What a minibinder needs to fit an archaeal AsnC/Lrp domain

An arginine stands out on one helix of this site, offering both a positive charge and a long stem to lean against. Around it lie hydrophobic side chains and an exposed strand edge. The target is the ligand binding domain of an archaeal AsnC/Lrp transcription regulator, and the binder has 92 residues. Every structure and binding effect here comes from computation, not measurement.

Target sequence: MRRLELMELSGSVKAVLHLFVESGKLEDVCERLAKLPQTLDVYEVTGEYDIIAIIAVSSVEELRKFTSKVLPSVEGVKSSVTSVILHTHKRNGVETWE

Starting binder: GEFEIPYGDSVLRGYESDDSVELVLDIPLGEDPEEFWLLVALMPKSKDWKKMFAIFKKLGEEVKNNPNASDEETEKIILKYAGEAEKVVKAQ

The predicted pose of the binder on its target:
Amino acid sequence: MRRLELMELSGSVKAVLHLFVESGKLEDVCERLAKLPQTLDVYEVTGEYDIIAIIAVSSVEELRKFTSKVLPSVEGVKSSVTSVILHTHKRNGVETWE
Amino acid sequence: GEFEIPYGDSVLRGYESDDSVELVLDIPLGEDPEEFWLLVALMPKSKDWKKMFAIFKKLGEEVKNNPNASDEETEKIILKYAGEAEKVVKAQ
Repeated sequence: MRRLELMELSGSVKAVLHLFVESGKLEDVCERLAKLPQTLDVYEVTGEYDIIAIIAVSSVEELRKFTSKVLPSVEGVKSSVTSVILHTHKRNGVETWE
Repeated sequence: GEFEIPYGDSVLRGYESDDSVELVLDIPLGEDPEEFWLLVALMPKSKDWKKMFAIFKKLGEEVKNNPNASDEETEKIILKYAGEAEKVVKAQ
């Protein structure tokens, strides 16, 4: 199977973004992320990172495009770490089995 | 179990417990390590996640055993193990 086919035909993907932002840019980054169609949730948090965002895309290739093209276009993001969600056990207070 | 695959300034990490696997991508903004995305796409296609995780763990060990490898040499190592992972998927 070609590399492009593997990434395009992977099926839907959810991911957790952990973002650290430039001083004074927190609200702007949150607003920009919240307007993106891929974003399910955006949280301002305490701790090592400033923002946690949950995103959903239709494939691994779309996740790659989001991290390589969309995320860098958001002014004020200093760094990010992406955790790929492989399985969801509970969502919005409801247990899931996928 | 756990593995770490450094490649350029990026790192792919994996964590395994009895009933879960986590893949974490630490990629500097503006970088696009296609090889990591290939590995990410292969993991959910395997019916035997323990076997797939073991392949990625061996990959991480080989990369760490070659700390002076160029990015091109490291890419070849990653693609070798990606080929092994593809065989596991095809054999299912």

That arginine is the target's R64. At the outset, the binder's first helix lies against it and against target L6, M7 and V60, while binder strand 3 pairs with target T82 and V84. Each mutant is built on the best design so far, called the reference. Substitutions are always in the binder.

1. K to L at position 45 changes a first-helix residue resting on target L6. Computed binding goes up, and this mutant becomes the reference. Leucine keeps L6 and adds target S10, probably because an uncharged side chain settles more easily beside a hydrophobic one.

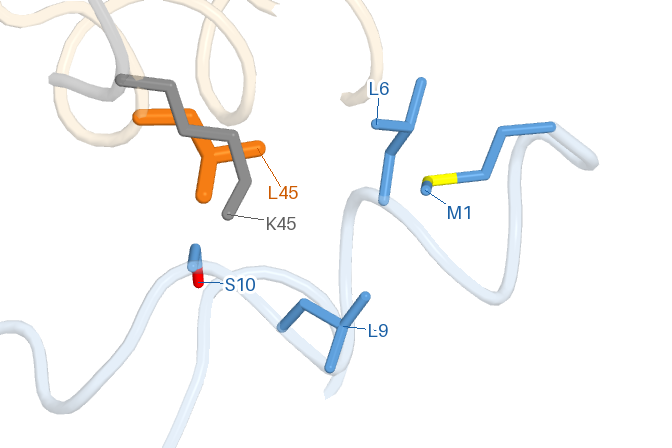
K to L at position 45 near target L6 and S10, with the old side chain gray, the new one orange and target residues blue. Only one of the repeated predictions is pictured each time, with dashes for its possible hydrogen bonds; the discussion ignores those that don't recur across predictions.

2. L to D at position 29 comes with E to W at 34. The loop leucine lies against target L71, V77, K78 and S79, and the glutamate forms salt bridges with target R3 and R64. Predicted affinity decreases sharply, and no reliable complex emerges. Charge in a greasy patch or bulk between the arginines could be responsible.

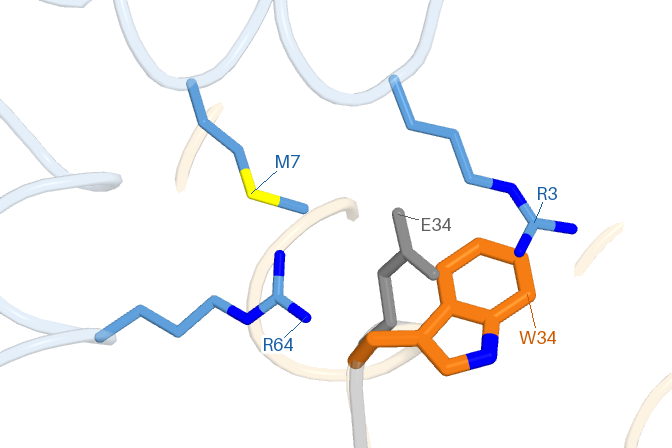
E to W at position 34, with target R3, M7 and R64.

3. L to A at position 29 alters the same loop contact, alongside E to L at 86, which rests on target L6. The model finds this mutant far less likely to bind and cannot place it confidently. Suspicion falls on losing L29, shared with mutant 2, though neither isolates it.

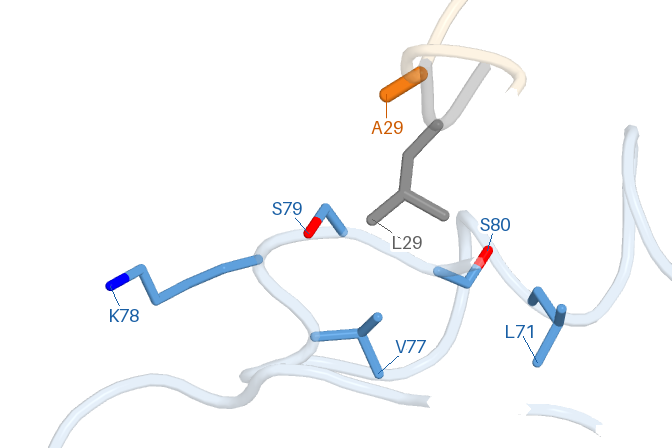
L to A at position 29, with target L71, V77, K78 and S79.

4. Strand 3 takes L to W at position 23, V to S at 24 and L to T at 25, joined by E to W at 34. L23 and L25 make backbone hydrogen bonds to target V84 and T82, V24 grazes that strand, and E34 pairs with the arginines. Computed binding goes down steeply, leaving the arrangement uncertain. The new side chains may unsettle the strand, but W34 is also a suspect.

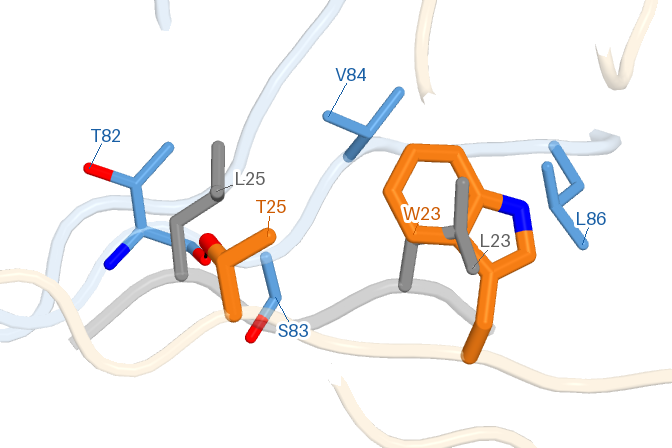
L to W at position 23 and L to T at 25, with target T82 through V84.

5. This mutant combines L to A at position 29, W to Y at 37, L to E at 38 and V to R at 40. Beyond the loop contact, W37 covers target M7, V60, L63, R64 and T67, L38 meets R3 and L6, and V40 meets V60. The modelled interaction gets much weaker, with no dependable pose. New charges on a hydrophobic face and the shortened residue 29 are plausible causes.

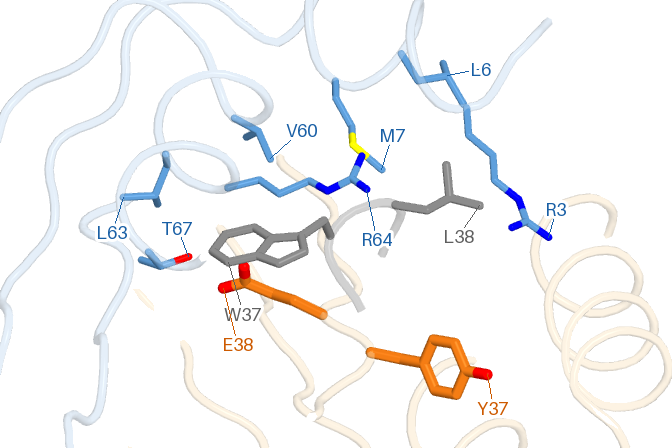
W to Y at position 37 and L to E at 38, with target R3, L6, V60 and T67.

6. E to D at position 35 shortens a salt-bridge partner of target R3, while L to M at 38 changes the residue against R3 and L6. Predicted affinity decreases. D35 keeps the bridge, but M38 no longer reaches L6, and binder E22 and L79 lose their contacts too. Looser packing may explain it.

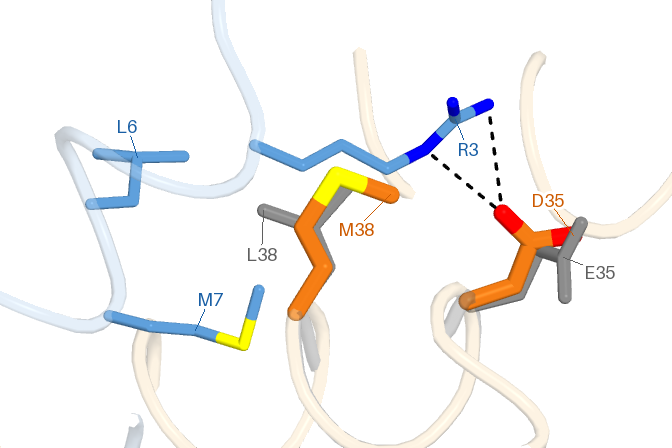
E to D at position 35 and L to M at 38, with target R3, L6 and M7.

7. Next come E to D at position 22, I to L at 27, E to S at 35 and A to R at 41. The originals respectively hydrogen-bond to target S83, brush S80, pair with R3 and nestle against M7 and V60. Computed binding goes down heavily, and the model settles on no placement. Arginine seems a poor fit for alanine's small space, although other changes may contribute.

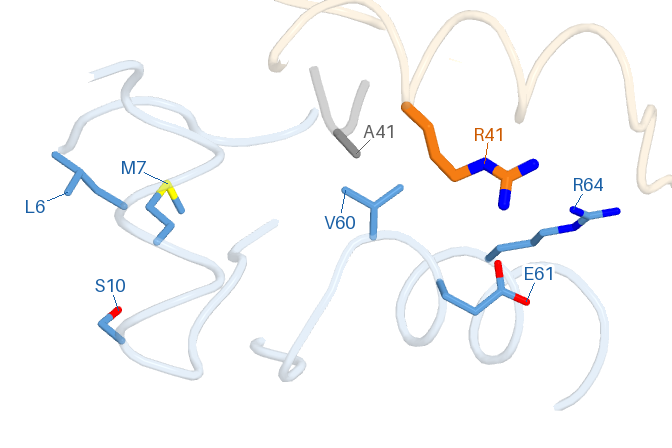
A to R at position 41, with target M7, V60 and R64.

8. E to D at position 86 trims a third-helix residue touching target L6. Predicted affinity is about unchanged, so the reference stays. D86 gains a salt bridge to target R2, perhaps offset by the loss of binder E35's bridge to R3 and W37's contact with M7.

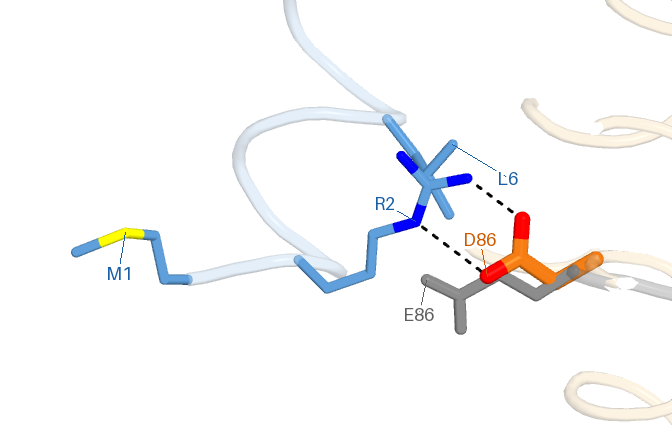
E to D at position 86, with target R2 and L6.

9. L to F at position 23 accompanies E to Q at 35, A to V at 41 and L to P at 45. The old residues meet target V84, R3, M7 with V60, and L6 with S10, respectively. By the model, binding is much less likely, and no convincing complex forms. Proline may disrupt the helix, and valine may crowd the interface.

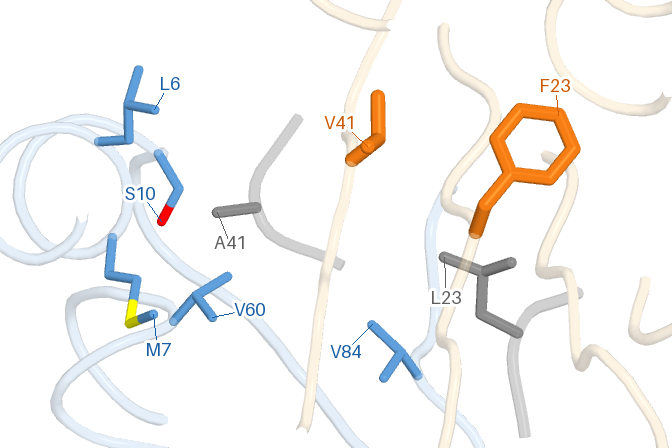
A to V at position 41 and L to F at 23, with target M7, V60 and V84.

10. W to Y at position 37 changes the large ring over target V60, L63, R64 and T67, and P to S at 44 replaces a proline skimming S10. The modelled interaction gets stronger, and both substitutions enter the reference. Y37 keeps most of the packing and hydrogen-bonds to T67, while S44 bonds to the backbone of S10. Either bond could help, as could removing a helical proline. Tyrosine alone thus seems unlikely to explain mutant 5.

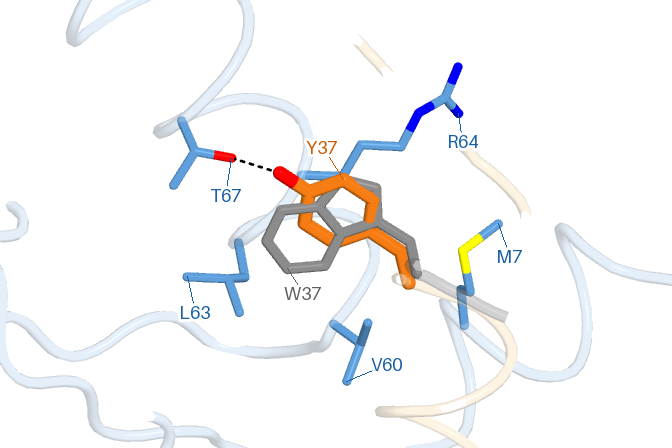
W to Y at position 37, with target V60, L63, R64 and T67.

11. D to E at position 26 lengthens a residue grazing target S80 and V81, and A to P at 41 alters the contact with M7 and V60. Predicted affinity decreases greatly, without a trustworthy pose. Proline probably distorts the helix where it approaches the target closely.

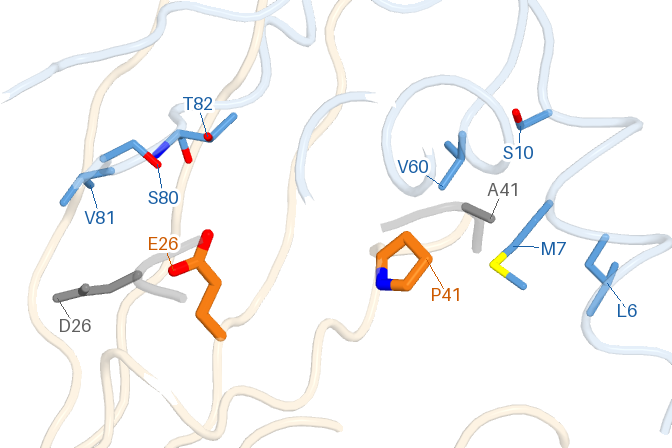
A to P at position 41 and D to E at 26, with target M7, V60, S80 and V81.

12. D to T at position 26 and I to G at 27 change residues that skim target S80. With them come L to Y at 42 and L to F at 45, which touch L6 and S10 respectively. Computed binding goes down a long way. Both rings contact L6, and F45 adds L9, but binder D32 loses its salt bridge to R64 and L29 loses K78. Glycine may loosen the loop, or the rings may displace the helix.

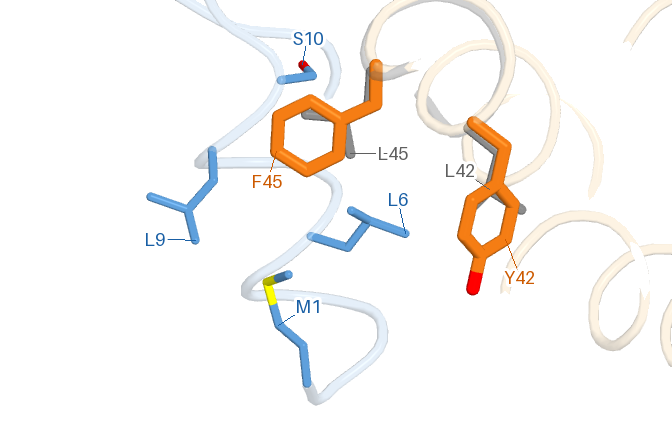
L to Y at position 42 and L to F at 45, with target L6, L9 and S10.

13. P to K at position 6, which has no steady target contact, joins E to D at 35, the partner of target R3. The modelled interaction holds about level, and neither is kept. D35 again preserves the bridge, suggesting that methionine was the costlier change in mutant 6.

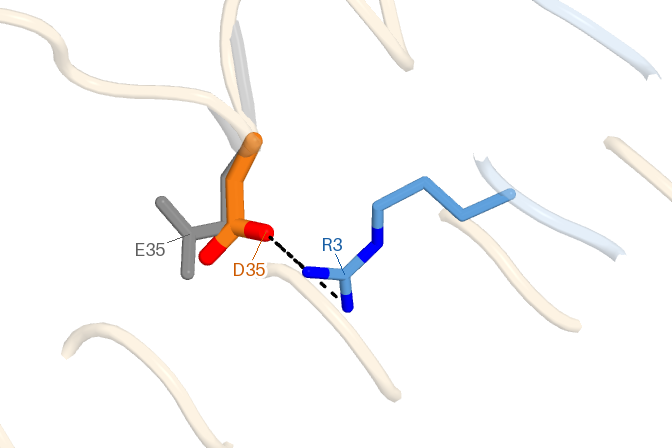
E to D at position 35, with target R3.

14. This mutant has V to L at position 21, S to L at 44, W to R at 49 and E to D at 86. Beforehand, V21 rests on target L86, S44 bonds to S10, W49 brushes H87, and E86 touches M1. Predicted affinity increases, and the whole set is carried forward. L21 stays on L86, R49 hydrogen-bonds to its backbone, D86 pairs with R2, and L44 lightly touches S10, V13, V60 and L86. Credit cannot be assigned, though D86 alone made little difference earlier.

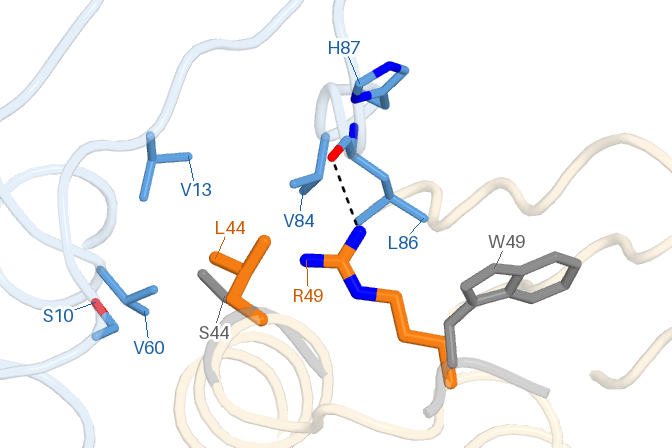
S to L at position 44 and W to R at 49, with target S10, V13, V60 and L86.

15. L to Y at position 21 comes with E to I at 34, L to V at 38 and V to A at 40. The originals contact target L86, the R3/M7/R64 cluster, R3 with L6, and V84, respectively. Computed binding barely moves, and the reference stands. I34 retains M7 and R64, V38 trades L6 for M7, Y21 only grazes L86, and A40 loses contact. Neighbors may compensate, since binder L25 and L44 now reach V84 and A41 reaches L6.

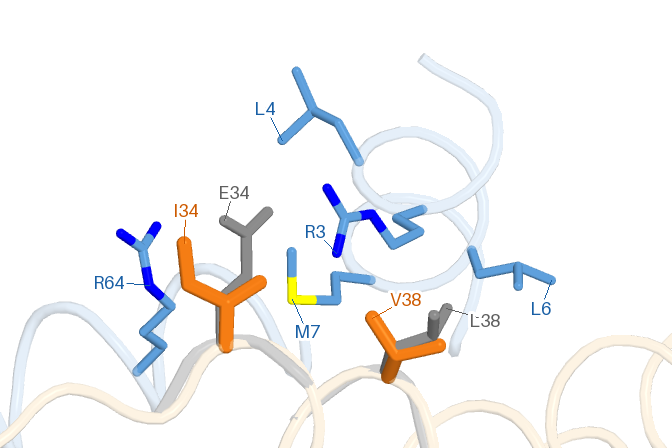
L to V at position 38 and E to I at 34, with target R3, L6, M7 and R64.

16. L to E at position 25 and E to Q at 31 join E to K at 35 and L to Y at 38. L25 pairs with target T82, E31 brushes S68, E35 bridges to R3, and L38 lies on R3 and L6. The model rates binding far less likely and offers no firm placement. Lysine could repel R3, while E25 puts charge on the pairing strand.

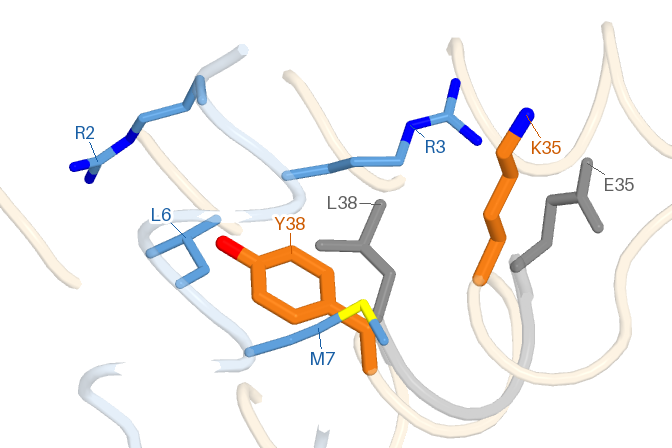
L to Y at position 38 and E to K at 35, with target R3 and L6.

17. E to T at position 34 shortens the side chain against target R3, M7 and R64. Predicted affinity stays much the same, and threonine is not adopted. It touches only R64, suggesting that neither charge nor long reach is essential here.

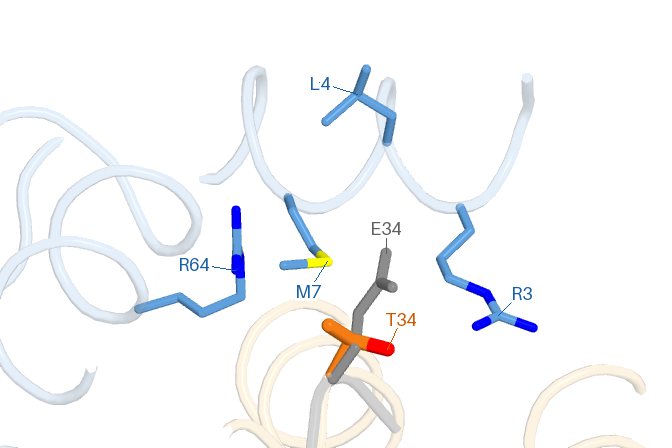
E to T at position 34, with target R3, M7 and R64.

The best design is mutant 14, which inherits from mutants 1 and 10. Its predicted binding is far stronger than the starting binder's, and its interface is modelled confidently.

Final binder: GEFEIPYGDSVLRGYESDDSLELVLDIPLGEDPEEFYLLVALMLLSKDRKKMFAIFKKLGEEVKNNPNASDEETEKIILKYAGEADKVVKAQ

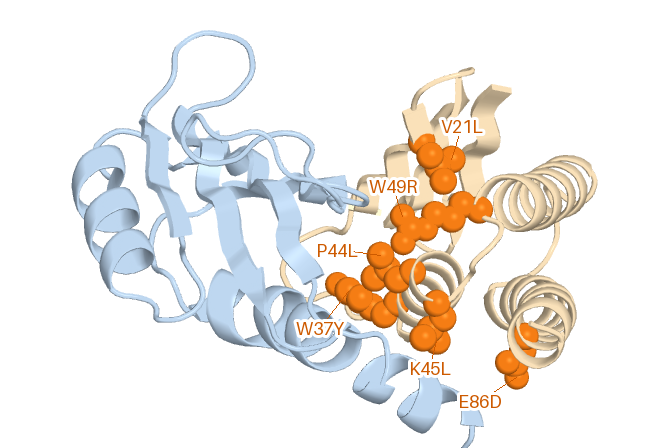
The final complex, with the target pale blue, the binder pale orange and side chains that differ from the start as orange spheres.

The predictions favor a binder that pairs with target T82 and V84 through the backbone of L23 and L25, and lays a mostly hydrophobic helix across target L6, M7 and V60. On that helix they favor tyrosine at 37, bonded to target T67, a small alanine at 41, and aliphatic side chains at 38, 42 and 45. Binder L29 covers target L71 and V77. Around the rim, acids at 32, 35 and 86 meet target R64, R3 and R2, while binder L21 and R49 hold target L86. Position 34 tolerates isoleucine or threonine.

The predictions disfavor mutants that shrink or charge L29, enlarge A41, remove the acid at 35, put tryptophan at 34, or add proline or charge to the helix's packed face. These warnings all come from combined substitutions, so each remains an inference.